User: I want to learn what makes a small binder better against one target, the 8-oxo-dGTP diphosphatase from Actinomycetes (possibly one domain of it).
Target sequence: MRTDLPRGAVAIITNSKGELLLHLRDDIPSIAWPGHWSVLGGGCDPGEHPRRAIVRELREEAGLTITRLEELCEVFDEHGSGQLITVYAANWDGDAALLPLSEGAKLSWVAPGQLDTLTIPPFIRTAIDRYLAARP
Starting binder, a 71-residue minibinder: SIRREIRETVREIMALIREAERKGFQTVARFVEMQLRRIMRGADEEKYLPEVLKQLRKLLRYVRAFLRANQ

Predicted complex (target, then binder):
């Protein structure tokens, strides 16, 4: 691991129907990827392992406690946060409408067939496509 | 005032960028500078100032923690 590279973590969360948990990012100028649909996650604190960061971010952002996370890949968010992002996968079958969303405008279950109707950051779409291609 | 708090927070972040540069952490310094510039894109409109300040404080905490962990 490069000693001073900023890191982040995101989670591709699916339910038993195969839907993806996505959130609509606020459309404000000061954030990365404003107004885009993305997955939950955020930046690592200095020295924080990405697995610890994603567990923390899911709890902070959406009140989600998920500890069974599979590491999938790394992607670089060159044009947004500037972070090297570790991508995790997890399963959760709850009701997205009941989660206490603390950031973003909306949190929704999205069927894979509906992804092309949404504006998604390219690095996130790449990660989602890799995940979906790897599913049995 | 929120604008005064923003100015103070920016000043401190900039000082810490320079400290990171002096200590040889050029990648982190560049990252923090780039994030500062992005965050300040929101400062032209009054309605975004609370979010700008929130993001600046988060960035400040990040660079403080980085420098503390790398003493």
């Amino acid at each position: 691991m490069r000693t001073d590279l900023p890191r982040g973590a995101v989670a591709i969360i699916t339910n038993s129907k195969g839907e993806l948990l996505l959130h609509l990012r606020d459309d404000i100028p000061s954030i990365a990827w404003p107004g885009h649909w993305s997955v939950l996650g955020g930046g690592c604190d200095p020295g924080e392992h990405p697995r610890r960061a994603i567990v923390r971010e899911l709890r902070e952002e959406a009140g989600l406690t998920i500890t069974r996370l599979e590491e999938l890949c790394e992607v670089f968010d060159e044009h947004g946060s500037g972070q090297l992002i570790t991508v995790y996968a997890a399963n959760w079958d709850g009701d997205a409408a009941l989660l206490p969303l603390s950031e973003g405008a909306k949190l929704s279950w999205v069927a894979p067939g509906q992804l092309d109707t949404l504006t998604i950051p390219p690095f996130i779409r790449t990660a989602i496509d890799r995940y979906l291609a790897a599913r049995p | 005032s929120i604008r005064r708090e923003i100015r103070e927070t920016v000043r401190e972040i900039m000082a810490l960028i320079r400290e990171a540069e002096r200590k040889g952490f050029q990648t982190v310094a560049r990252f923090v500078e780039m994030q500062l510039r992005r965050i300040m894109r929101g400062a032209d409109e009054e309605k975004y100032l609370p979010e700008v300040l929130k993001q600046l404080r988060k960035l400040l905490r990040y660079v403080r923690a980085f420098l503390r962990a790398n003493q």
Where does the binder sit?

Model: On a surface made mostly of target loops: Asp4 to Pro6, Asp27 to Ala32, Cys44 to Pro46, and Gly80 and Ser81, with Gly82 and Gln83 on the adjoining strand. The binder meets it with helices 2 and 3. Helix 2 brings Thr27, Phe31, Gln35, Arg38 and Arg41; helix 3 brings Tyr48, Glu51, Tyr62, Ala65 and Phe66. The structures here are computed models, and whether each mutation helps or hurts binding is likewise a computed prediction that no experiment has confirmed.

User: Start with helix 3. Rank tryptophan in place of Tyr48 against the running best, which for now is the starting design: which binds the target more strongly?

Model: Neither; they are predicted to be equivalent, so Tyr48 stays. The tyrosine lies against the target's Ile28 and Pro29, and the tryptophan covers the same two residues. One large aromatic ring probably does the job here about as well as another.

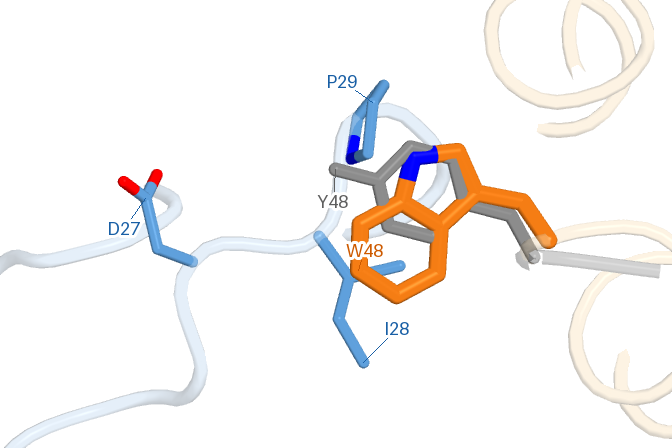
Tryptophan (orange) in place of the binder's Tyr48 (gray), with the target's Asp27, Ile28 and Pro29 in blue. Throughout, dashed lines are the polar contacts of just the one model drawn; only those that persist from model to model count as bonds in the text.

User: Is methionine in place of Arg38 something I'd regret ordering, binding-wise?

Model: No, binding is predicted to improve, and this design becomes the running best. On helix 2, Arg38 hydrogen-bonds to the backbone of the target's Ser30 and rests on Ile31 and Ala32. Methionine gives up the hydrogen bond but keeps both of those contacts. A likely reason is that an uncharged, greasy side chain suits the nonpolar Ile31 and Ala32 better than a charged one.

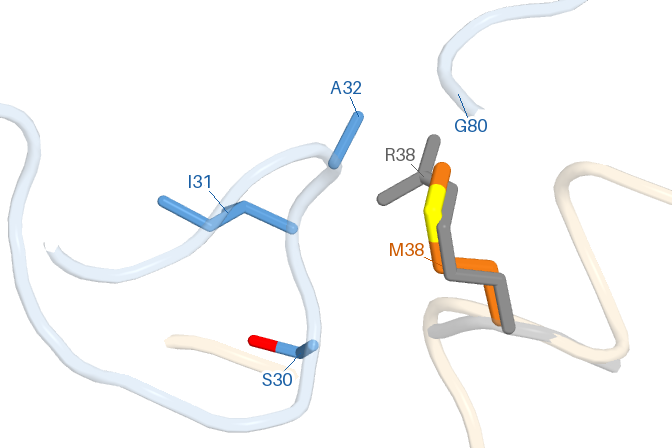
Methionine in place of the binder's Arg38, with the target's Ser30, Ile31, Ala32 and Gly80.

User: Tell me whether the variant with glutamate in place of Ile39 gains or loses affinity for the target.

Model: It loses affinity, by a large margin in the prediction, so Ile39 stays. This helix 2 residue makes only slight contact with the target's Ser30, before and after. The visible change is on helix 3, where the binder's Gln55 loses its hydrogen bonds and packing with Ser30. Perhaps a charged side chain is poorly tolerated at 39 and disturbs its surroundings.

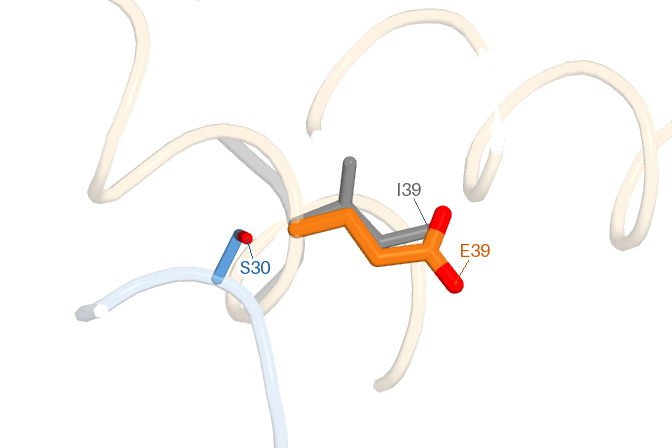
Glutamate in place of the binder's Ile39, with the target's Ser30.

User: What does asparagine in place of Phe66 do to the binder's affinity for the target?

Model: Nothing meaningful; affinity is predicted to hold steady, and Phe66 is kept. Near the end of helix 3, the phenylalanine touches the target's Asp4 and Pro46. The smaller, polar asparagine keeps only Pro46. The ring's extra contact with Asp4 seems to be worth little.

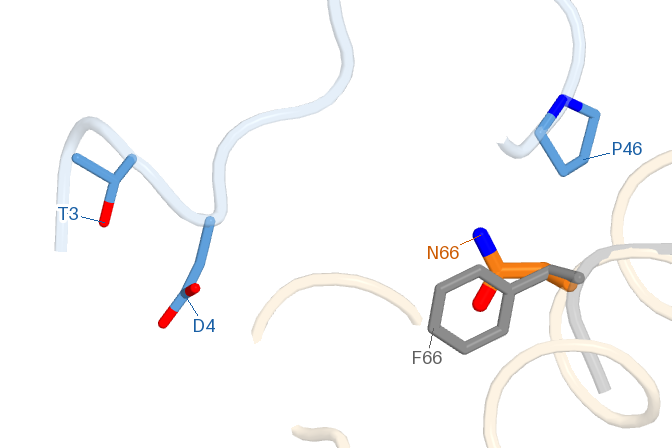
Asparagine in place of the binder's Phe66, with the target's Thr3, Asp4 and Pro46.

User: Rank lysine in place of Ala65 against the running best: which binds the target more strongly?

Model: The variant is predicted to be stronger, and it becomes the running best. Ala65, on helix 3, reaches only the target's Pro46. Lysine keeps that contact and adds a salt bridge with the target's Asp45, while the binder's Met34 now touches Gly82. Opposite charges could explain the gain, but so could the longer side chain; this design alone can't separate them.

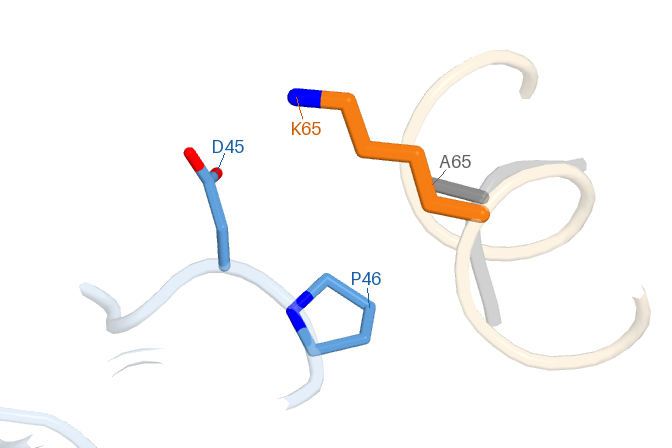
Lysine in place of the binder's Ala65, with the target's Asp45 and Pro46.

User: Is glutamate in place of Arg18 something I'd regret ordering, binding-wise?

Model: Not really; binding is predicted to be unchanged, and Arg18 stays. It sits on helix 1, away from the target, and neither side chain makes a lasting contact there. Even reversing the charge appears to matter little at this distance. Met34's contact with the target's Gly82 disappears, without a visible penalty.

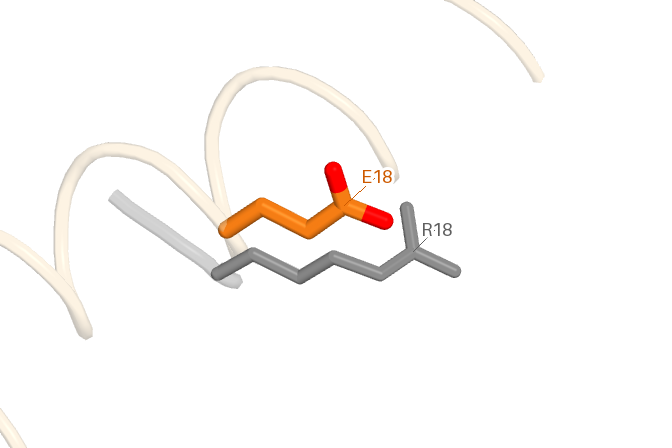
Glutamate in place of the binder's Arg18; no target residue is close enough to be drawn.

User: Tell me whether the variant with alanine in place of Glu51 gains or loses affinity for the target.

Model: Neither; predicted affinity is unchanged, so Glu51 remains. This helix 3 residue only grazes the target's Ile28 and Ser30, and alanine still grazes Ile28. Cutting the side chain short probably costs little because it was contributing little.

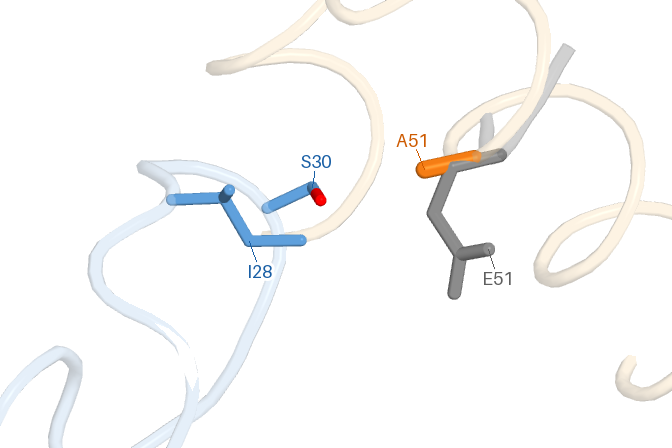
Alanine in place of the binder's Glu51, with the target's Ile28 and Ser30.

User: What does glutamate in place of Gln35 do to the binder's affinity for the target?

Model: Lowers it, and the predicted drop is large; Gln35 is kept. In the middle of helix 2, the glutamine side chain hydrogen-bonds to the backbone of the target's Ser81. Glutamate is about the same size but negatively charged, and it loses that bond, leaving a glancing contact. The lost bond is the likeliest cause. Met34 also lets go of Gly82, but that happened with glutamate at 18 at no predicted cost.

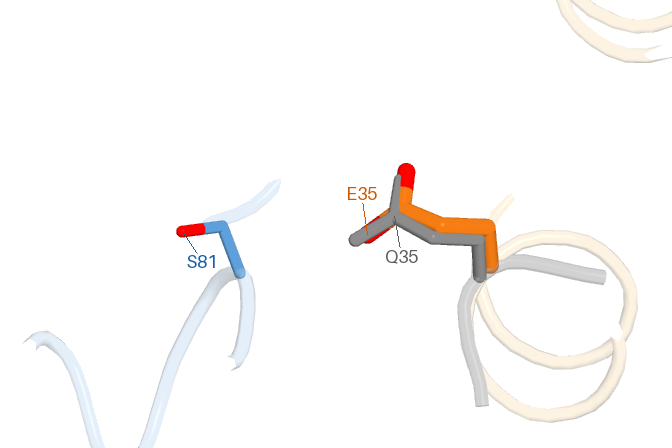
Glutamate in place of the binder's Gln35, with the target's Ser81.

User: Rank isoleucine in place of Val63 against the running best: which binds the target more strongly?

Model: Neither; the prediction puts them level, and Val63 stays. Although it is on helix 3, this position has no lasting contact with the target, and isoleucine makes none either. A slightly larger greasy side chain that doesn't reach the target would be expected to change little.

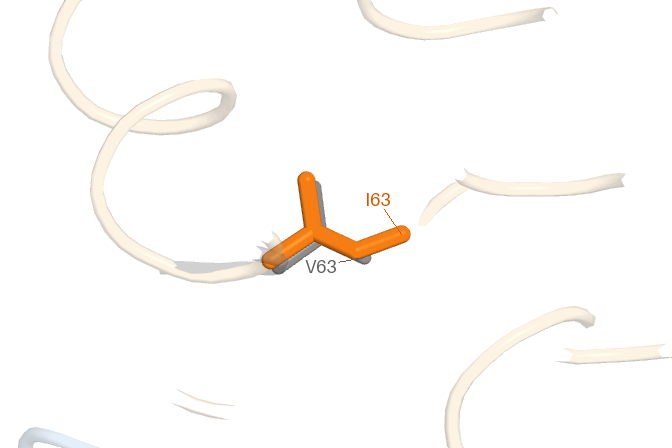
Isoleucine in place of the binder's Val63; no target residue is close enough to be drawn.

User: Is tryptophan in place of Gly42 something I'd regret ordering, binding-wise?

Model: Probably; binding is predicted to get much worse, so Gly42 stays. The glycine, toward the end of helix 2, lies close to the target's Pro29 and Ser30 with only light contact. The model can't place the tryptophan reliably, so its contacts can't be read. The plausible reason is bulk: the largest side chain replaces the smallest right beside the target.

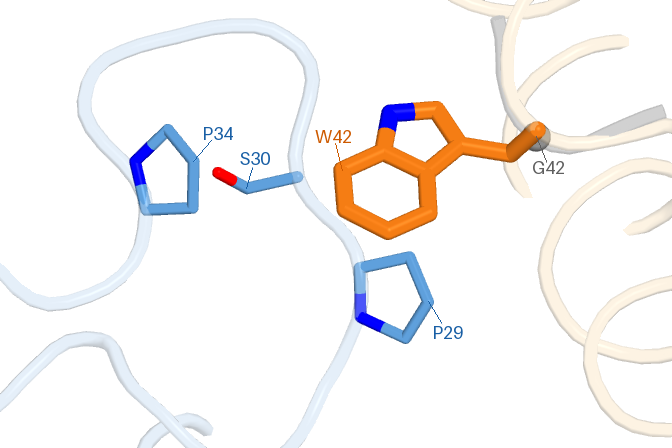
Tryptophan in place of the binder's Gly42, with the target's Pro29, Ser30 and Pro34.

User: Tell me whether the variant with glutamate in place of Arg41 gains or loses affinity for the target.

Model: It loses affinity, heavily according to the prediction, and Arg41 stays. From helix 2, the arginine side chain hydrogen-bonds to the backbone of the target's Pro29 and Ile31 and lies against Pro29. Glutamate, shorter and oppositely charged, loses both bonds and nearly all the contact. Gln55's hydrogen bonds to Ser30 go too, so the damage may not be confined to position 41.

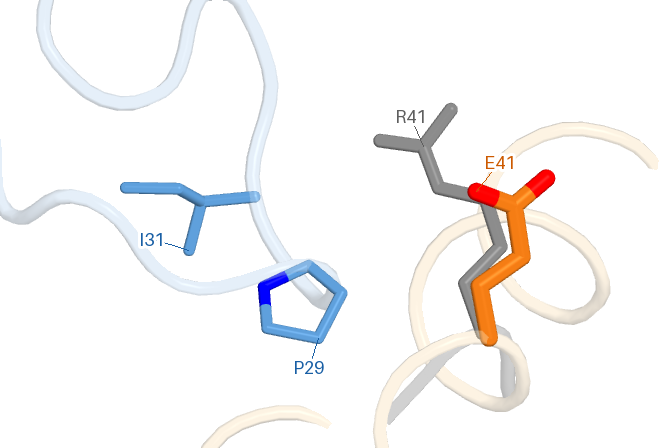
Glutamate in place of the binder's Arg41, with the target's Pro29 and Ile31.

User: What does serine in place of Phe31 do to the binder's affinity for the target?

Model: Lowers it, in a plain predicted loss; Phe31 is kept. On helix 2, the phenylalanine covers the target's Pro6, Gly82 and Gln83, while serine reaches only Pro6. There is some compensation: the binder's Thr27 hydrogen-bonds to Asp4, and Gln35 to the backbone of Gly80. But Gln55 loses its hydrogen bonds to Ser30. The small, polar serine probably can't replace the surface the ring covered.

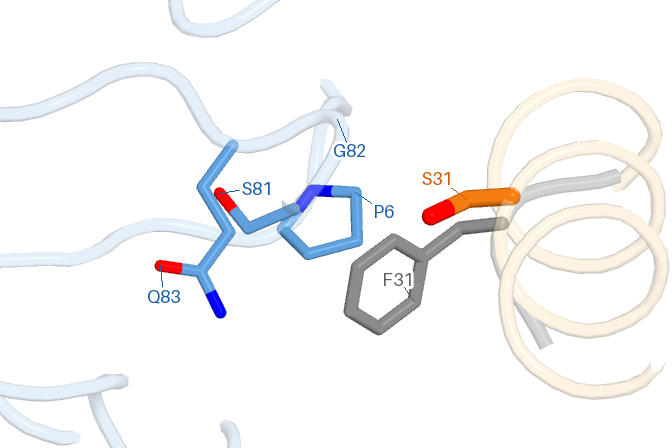
Serine in place of the binder's Phe31, with the target's Pro6, Ser81, Gly82 and Gln83.

User: Back to position 66. Rank tyrosine in place of Phe66 against the running best: which binds the target more strongly?

Model: Neither; they are predicted to be equivalent, and Phe66 stays. Like asparagine earlier, tyrosine keeps the target's Pro46 and loses Asp4. With a polar residue and a second aromatic both matching phenylalanine, this position looks tolerant.

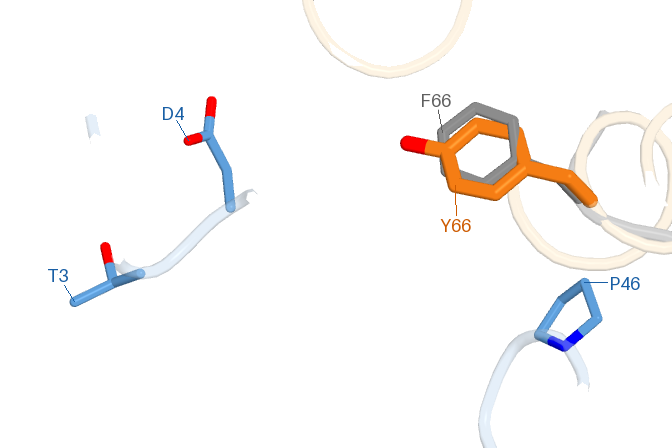
Tyrosine in place of the binder's Phe66, with the target's Thr3, Asp4 and Pro46.

User: And 39 again: is glutamine in place of Ile39 something I'd regret ordering, binding-wise?

Model: Probably; binding is predicted to get worse, though less drastically than with glutamate, so Ile39 stays. Glutamine still only brushes the target's Ser30, and Gln55 again loses its bonds and packing there. Since glutamine is uncharged, charge can't be the whole problem; polarity at 39 seems unwelcome in itself.

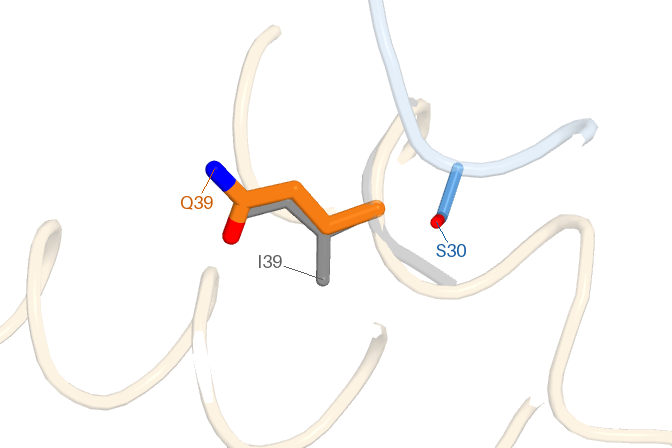
Glutamine in place of the binder's Ile39, with the target's Ser30.

User: Tell me whether the variant with phenylalanine in place of Met38 gains or loses affinity for the target.

Model: It loses affinity, with a large predicted drop, and Met38 stays. The methionine rests on the target's Ile31 and Ala32; phenylalanine keeps Ala32 but trades Ile31 for Gly80. Both side chains are greasy, so that alone isn't enough here. The rigid, bulky ring probably fits this spot less well than methionine's flexible chain.

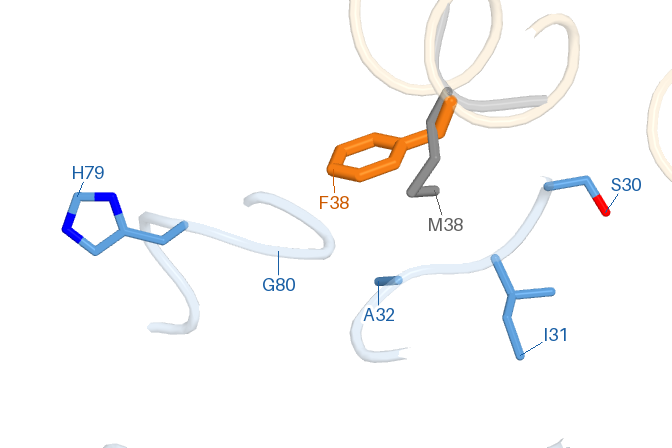
Phenylalanine in place of the binder's Met38, with the target's Ser30, Ile31, Ala32, His79 and Gly80.

User: What does methionine in place of Lys65 do to the binder's affinity for the target?

Model: Nothing meaningful; affinity is predicted to hold steady, and Lys65 is kept. Methionine gives up the salt bridge but still packs against the target's Asp45 and Pro46. That helps with the earlier question: the gain over alanine may owe more to a longer side chain than to its charge.

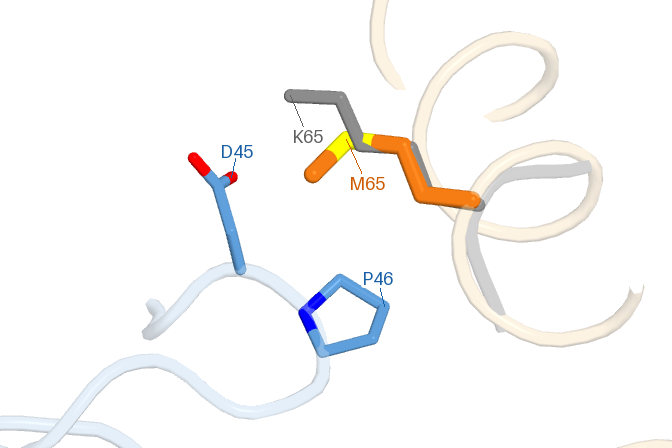
Methionine in place of the binder's Lys65, with the target's Asp45 and Pro46.

User: Rank leucine in place of Gln55 against the running best: which binds the target more strongly?

Model: The variant is predicted to be stronger, and it becomes the running best. On helix 3, Gln55 hydrogen-bonds to the target's Ser30, backbone included, and packs on it. Leucine keeps only the packing, but the binder's own backbone at Ile39 and Gly42 now hydrogen-bonds to Ser30. Those new bonds may make up for the lost ones, with a greasy side chain suiting the spot better.

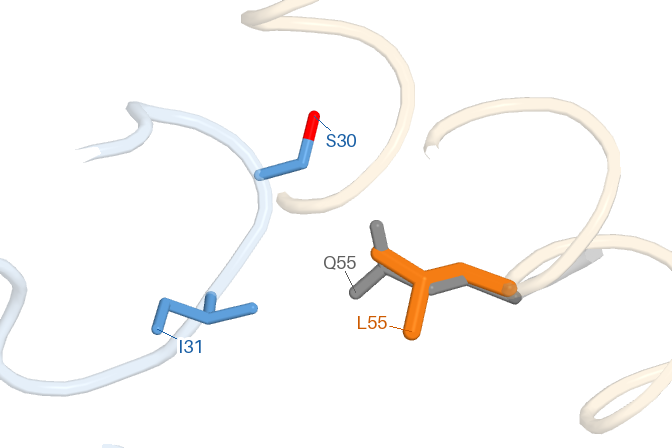
Leucine in place of the binder's Gln55, with the target's Ser30 and Ile31.

User: Is valine in place of Tyr62 something I'd regret ordering, binding-wise?

Model: Probably; binding is predicted to get much worse, so Tyr62 stays. From helix 3, both side chains touch the target's Pro46, so the listed contacts don't explain the drop. Valine is much smaller and has no ring, so it probably covers less of the target.

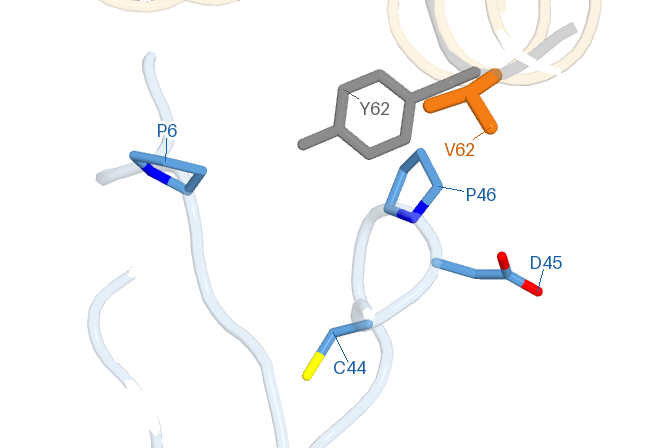
Valine in place of the binder's Tyr62, with the target's Pro6, Cys44, Asp45 and Pro46.

User: Which design is best overall, and how does it compare with the start?

Model: The one carrying methionine at 38, lysine at 65 and leucine at 55. It is predicted to bind far more strongly than the starting design, and its modelled interface is confident.
Final sequence: SIRREIRETVREIMALIREAERKGFQTVARFVEMQLRMIMRGADEEKYLPEVLKLLRKLLRYVRKFLRANQ

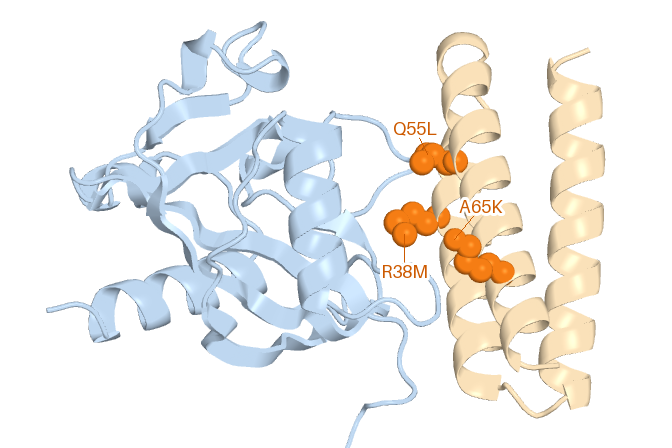
The whole final complex, with the target in pale blue, the binder in pale orange, and the side chains that differ from the start as orange spheres.

User: So what does this target want from a binder?

Model: The predictions favor a mostly greasy face on helices 2 and 3, with a few well-placed polar side chains. On helix 2, they favor a large aromatic at 31 over serine, to cover the target's Pro6, Gly82 and Gln83. At 38 they favor a flexible, uncharged chain such as methionine over both arginine and phenylalanine. Position 39 should stay greasy, since glutamine and glutamate both lose.

Two polar residues look worth protecting: Gln35, bonded to the backbone of Ser81, and Arg41, bonded to the backbone of Pro29 and Ile31. Glutamate fails at each. Gly42 is best left small, at least compared with tryptophan.

On helix 3, an aromatic at 48 suits Ile28 and Pro29, and tyrosine at 62 is strongly preferred to valine beside Pro46. Leucine beats glutamine at 55, against Ser30. At 65, a long side chain beats alanine, and it needn't be charged. Positions 51 and 66 tolerate the changes tried, as do 18 and 63, which don't reach the target.

The broader lesson is that a hydrogen bond isn't valuable in itself. The predictions accept losing one at 38 and at 55 when a greasy side chain takes over, yet losing the one at 35 goes with a steep drop. What to avoid is negative charge at 35, 39 or 41, and bulk at 38 or 42.